Researcher: A tryptophan lies among the helices that form this site on a tail assembly chaperone, the target of a 64-residue minibinder.

The target sequence is: MTVEKMFEVATRTKMLFPFRGMISVIDLWDLTPTQLDTVFKTLNAQLKQVSEESLTKVKTTKDKELELQVEIVKYIYTVKVAEKEAVQQEKAKKEEKQKLLAILDTKKNEELQNKSAEEIQAMIDNL

The starting binder is: MSPRVRSLIDALARLEARRRARGDRGDPRERSKEYQLERLLSLLERGIPSEETFIAMGEAIARS

Folding the sequences together gives this model.
């Protein structure tokens, strides 16, 4: 099932998820990754119990809904973690760039201070 | 703006227009749909999930 179809079904059928009561699929996006993991553990435990009942068991509508709920929570968790990691990587990259620019500025100033008075005068005259 | 984001905004506008034409101010069902679509649009501005997913959800809400 495509991601678009998963969310269309969850929205159209008004699917609910256990988090301090019952919340909608749109509300899941407001949860932190830790909170999403809690919801996942609750649903996944139910899913594992169902899957262990019989090799000959035909899945009910409720069993299929439970599978979909688990997949939706996993997807949202993955997206939120990837976004958080991307933001942290960009922040770290920006901070490293700022440090390198400061070092470069210091080295440029040291290079200028190491120049002879004649070299500095020539640079001034060339302005 | 992508055509798919424009389609979601148009769905919201159509829902609001139908509510006004019917005089449904205070109708809990129509207010709930409007609230859900506004929340969905807020998520789109943050870039989560894909535009295709937002459109599918928005159309499902509008049709409900």

How do they meet?

Modeller: That tryptophan, target W29, touches L43 on the binder's second helix and I48 and P49 in the following loop. The binder's third helix lies along target F7, E8, T11 and R12. Every complex here is a computed model, and every binding outcome a prediction rather than a measurement.

Researcher: Could R39W cost the binder some of its grip?

Modeller: Yes, the predicted grip loosens. R39, on helix 2, rests against target I26 and forms salt bridges with D27 and D30. The mutant cannot be placed reliably, but tryptophan has no charge to offer that acidic pair, which probably explains the loss. R39 stays.

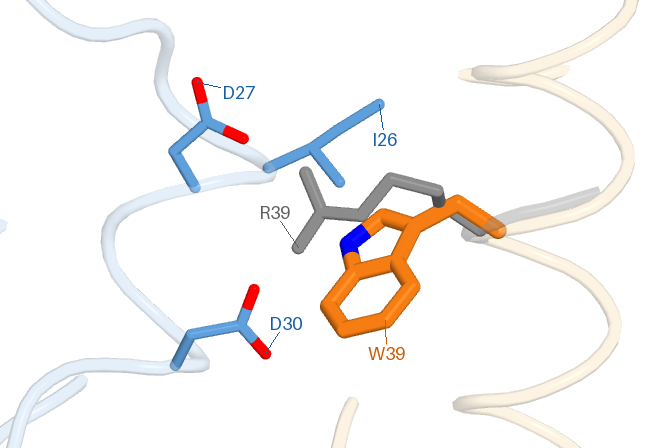
R39W laid onto the earlier pose, with the old side chain gray, the new one orange, and target I26, D27 and D30 blue. These views use one predicted model apiece and draw its polar contacts as dashes; only those that persist from model to model count as bonds in the text.

Researcher: In which direction does T53V shift affinity?

Modeller: Sharply upward, by prediction. Both side chains sit on helix 3 against target F7. Valine replaces threonine's hydroxyl with a methyl, which plausibly suits the aromatic ring better at nearly the same size. Binder L43 also gains contact with target I26, and binder A60 with E8. This mutant becomes the working design.

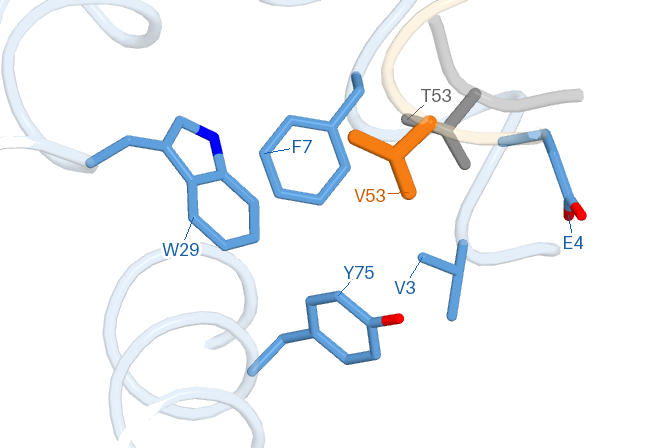
T53V among target V3, E4, F7, W29 and Y75.

Researcher: Does S32R reduce affinity?

Modeller: No, it raises predicted affinity, and the working design takes it on. S32, on helix 2, only grazes target K14, whereas arginine lies against it. That adds contact but brings two positive charges together, so the contacts give no clear explanation.

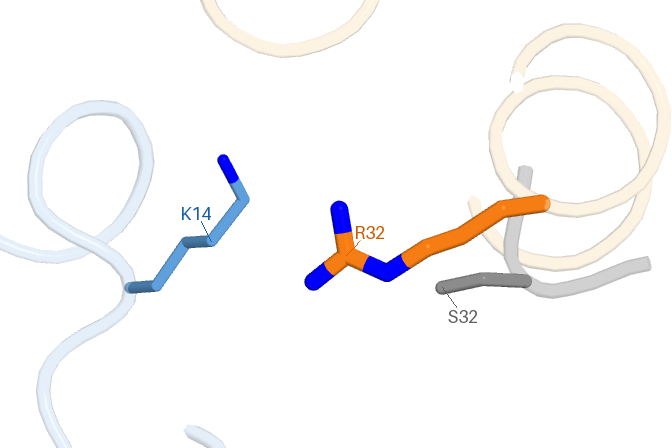
S32R beside target K14, with the old binder laid onto the new pose.

Researcher: Does V53L tend to improve or spoil binding?

Modeller: It tends to spoil it in the models. Leucine keeps target F7 and also reaches V3, E4, W29 and Y75, but binder R39 loses target I26 and binder M57 loses W29. The larger side chain may wedge the surfaces apart. Valine stays.

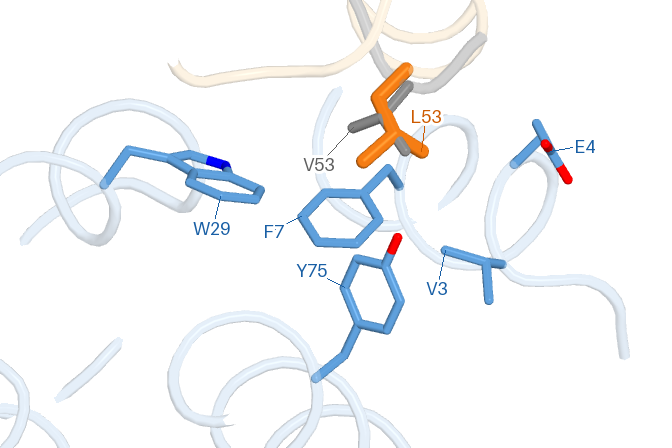
V53L with target V3, E4, F7, W29 and Y75.

Researcher: Does E52F improve binding, or is it a liability?

Modeller: It is a large predicted liability. E52, on helix 3, touches target E4. Removing one of two neighbouring acids might look helpful, yet the mutant finds no dependable binding position, leaving the cause unclear. E52 is retained.

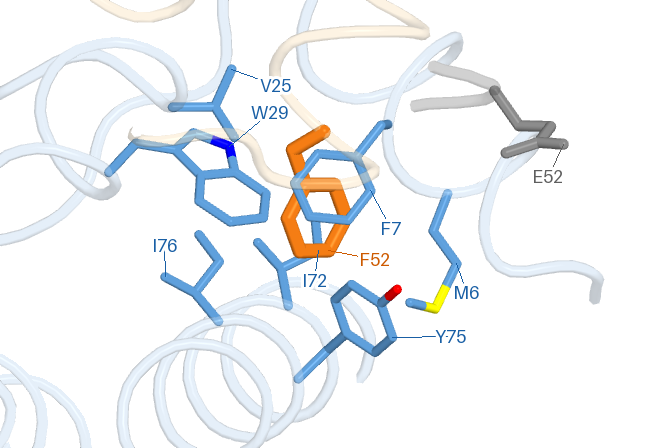
E52F laid onto the earlier pose, with target residues including F7, W29 and Y75.

Researcher: Could I48P loosen the binder's hold?

Modeller: Yes, the modelled hold weakens. The loop's isoleucine leans on target W29, while proline merely brushes W29 and V79. The salt bridge from binder R63 to target E8 also goes. Proline probably lacks the reach to cover the tryptophan, and I48 stays.

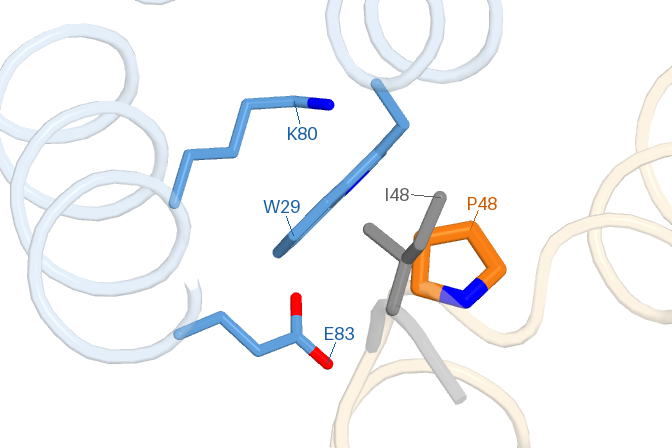
I48P near target W29, K80 and E83.

Researcher: Which way does L43R move affinity?

Modeller: Steeply downward, in the prediction. Arginine still touches target W29 and adds a salt bridge with E83, but it sits close to the positive K80, and binder I48 comes off W29. Repulsion and disturbed packing seem to outweigh the new bridge. The mutation is dropped.

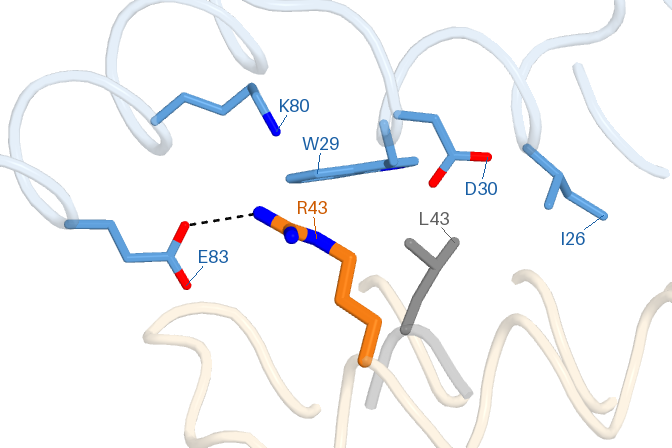
L43R among target I26, W29, D30, K80 and E83.

Researcher: Does M57W lower affinity?

Modeller: Yes, computed affinity falls greatly. M57 extends from helix 3 to target F7, T11 and W29. The mutant has no trustworthy placement; a rigid double ring may not fit where flexible methionine does. M57 remains.

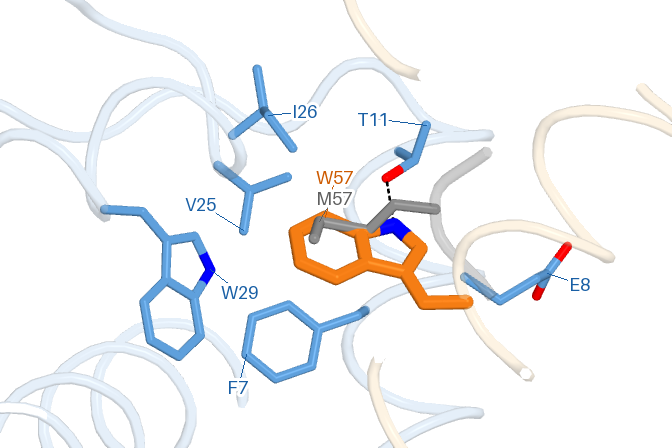
M57W with target residues including F7, T11, I26 and W29.

Researcher: Is R32E likely to help or harm binding?

Modeller: Neither; predicted binding is about the same. Arginine's contact with target K14 disappears, and glutamate makes no lasting replacement. So neither that contact nor the charge appears essential. Both residues may simply favor a helix more than serine does. The working design keeps R32.

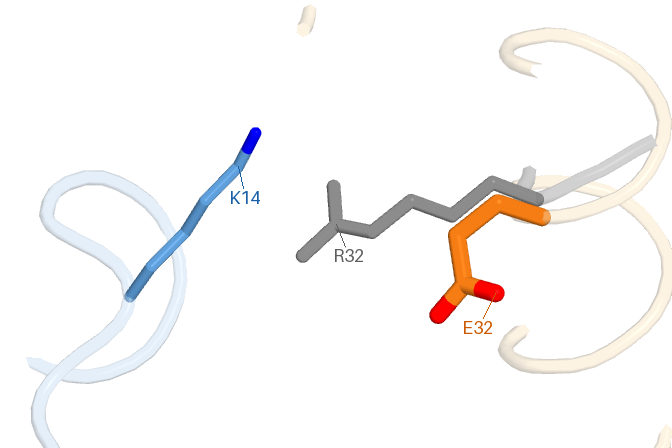
R32E shown with target K14.

Researcher: Is A60H an improvement or a liability?

Modeller: A severe liability, as modelled. Alanine's methyl, on helix 3, tucks against target T11 and R12. With histidine the binder's placement becomes uncertain, perhaps because the helices approach too closely to admit a ring. A60 stays.

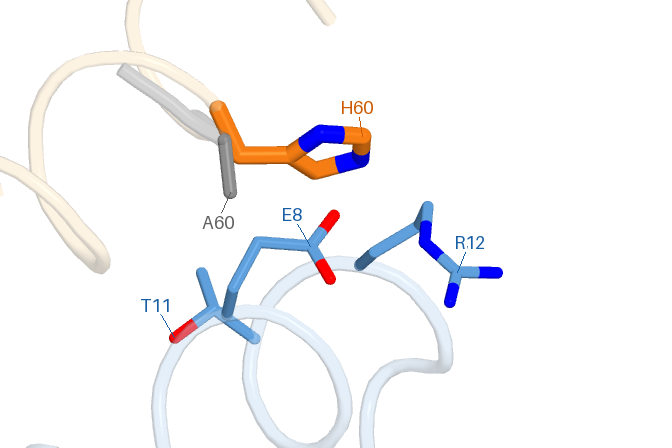
A60H beside target E8, T11 and R12.

Researcher: Could I48V cost the binder some grip?

Modeller: Yes, a great deal of its predicted grip. Valine still meets target W29, but binder M57 loses that residue and binder R39 loses target I26. Trimming a single carbon from the loop apparently alters how both helices sit. Isoleucine is kept.

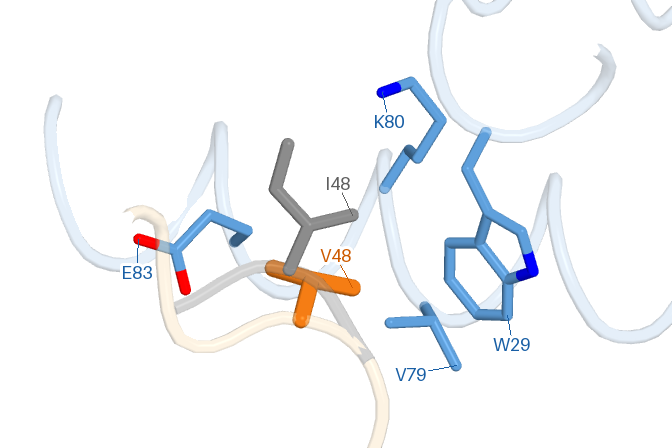
I48V with target W29, V79, K80 and E83.

Researcher: Predict how G47T shifts affinity.

Modeller: Downward, with a large drop expected. This loop glycine has no stable contact with the target. Threonine only skims target V79 and E83, while binder I48 loses target W29 and binder R39 loses I26. Glycine may permit a backbone turn that a branched residue resists, and it stays.

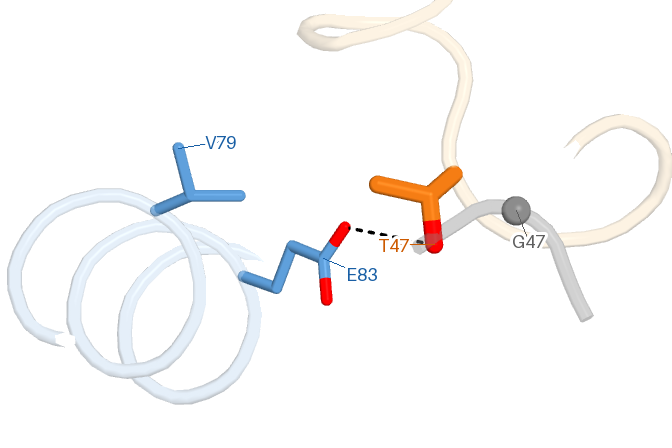
G47T near target V79 and E83.

Researcher: Does M57T reduce affinity?

Modeller: Yes, it strongly reduces predicted affinity. Threonine keeps target T11 and touches I26, but gives up F7 and W29. Other contacts shift too, with binder A60 leaving target R12. Threonine is probably too short and polar for this hydrophobic patch, and methionine is retained.

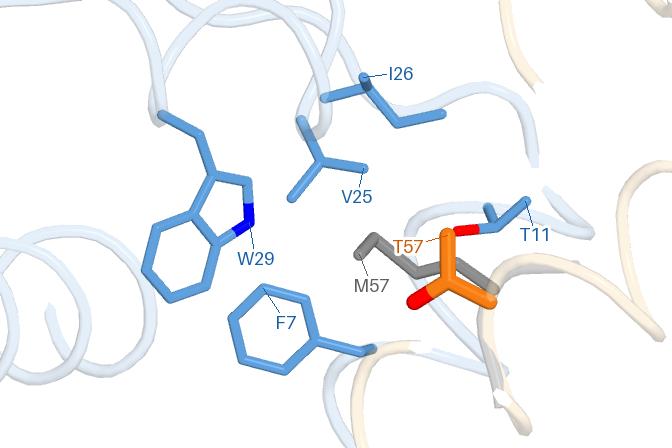
M57T among target F7, T11, V25, I26 and W29.

Researcher: Does I48F tend to strengthen or spoil binding?

Modeller: It is predicted to spoil it badly. Phenylalanine keeps target W29 and reaches E83, but binder M57 loses W29 and binder R63 loses its bridge to target E8. The ring may displace the neighbouring helix. The working design is unchanged.

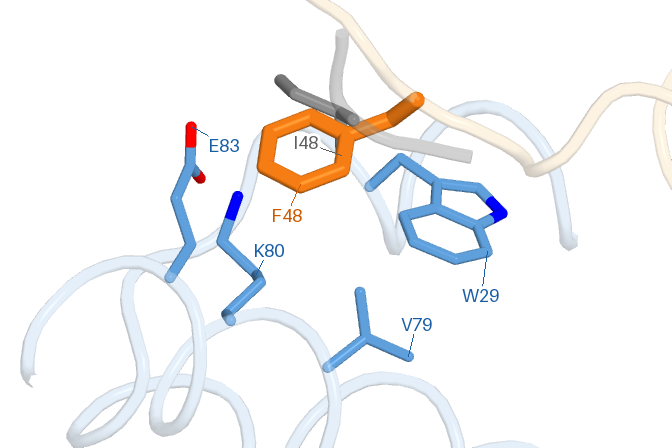
I48F beside target W29, V79, K80 and E83.

Researcher: Does P49M improve binding, or is it a liability?

Modeller: It improves predicted binding and joins the working design. Both residues contact target W29 from the loop, though pliable methionine may fit the ring better. Binder M57 trades target T11 for I26, and binder R46 and R63 lose their salt bridges to target D30 and E8, so the contacts alone do not account for the gain.

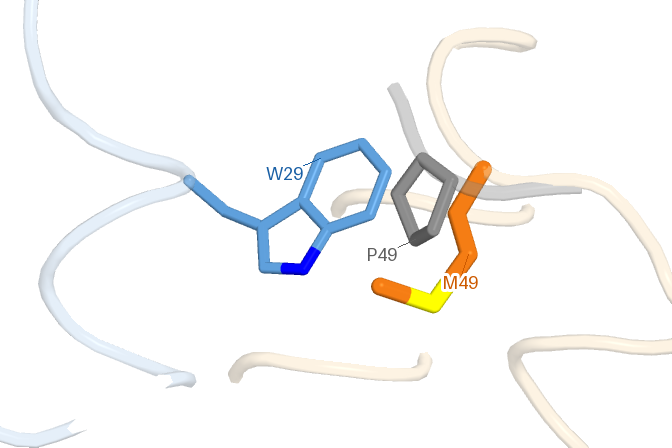
P49M next to target W29.

Researcher: Could L43P weaken the grip?

Modeller: No, the modelled grip stays about as before. Proline preserves leucine's contact with target W29. Binder I48 gains target V79, while binder R46 bridges to target E83 but approaches the positive K80. Proline usually strains a helix, and these shifts may offset that cost. Leucine stays.

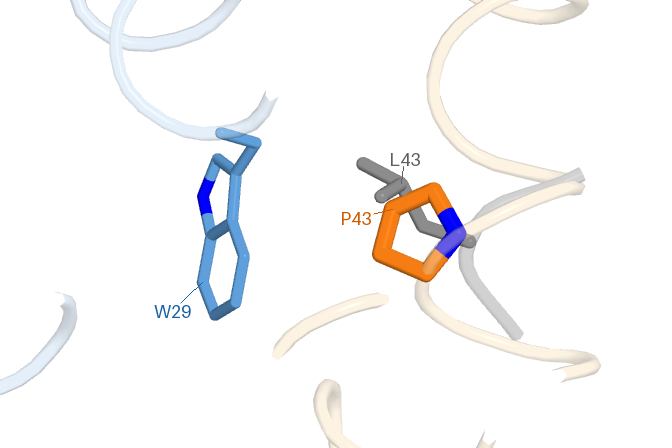
L43P alongside target W29.

Researcher: Which design comes out best overall?

Modeller: T53V+S32R+P49M, which has a confidently modelled interface and is predicted to bind far better than the start.

Its sequence is: MSPRVRSLIDALARLEARRRARGDRGDPRERRKEYQLERLLSLLERGIMSEEVFIAMGEAIARS

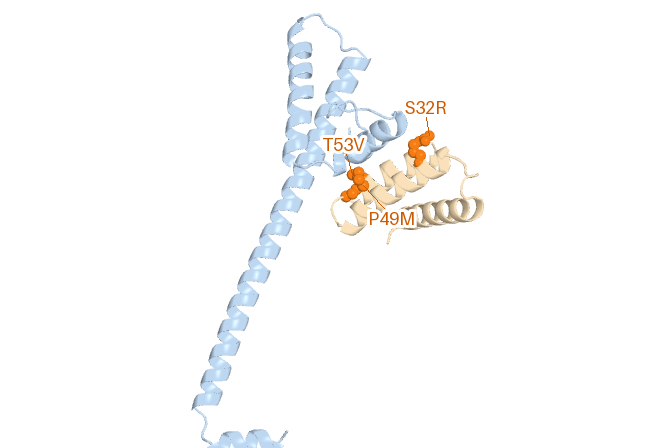
The whole final complex, with the target pale blue, the binder pale orange and the side chains of T53V+S32R+P49M as orange spheres.

Researcher: What does this target want from a binder?

Modeller: The predictions favor closely fitted hydrophobic side chains around target W29 and F7. Binder L43, I48 and M49 cover W29, with glycine at 47 probably shaping the loop. Isoleucine at 48 beats proline, valine and phenylalanine, while position 43 tolerates proline but not arginine.

Against target F7, the models prefer valine at binder position 53 over polar threonine or larger leucine, and methionine at 57 over threonine or tryptophan. They also favor a small alanine at 60 facing target T11 and R12, arginine at 39 facing target D27 and D30, and glutamate over phenylalanine at 52. Position 32 accepts either charge.

The things to avoid are bulky rings at these snug positions, shorter side chains at 48 and 57, and new contacts that come at the expense of the packing around target W29.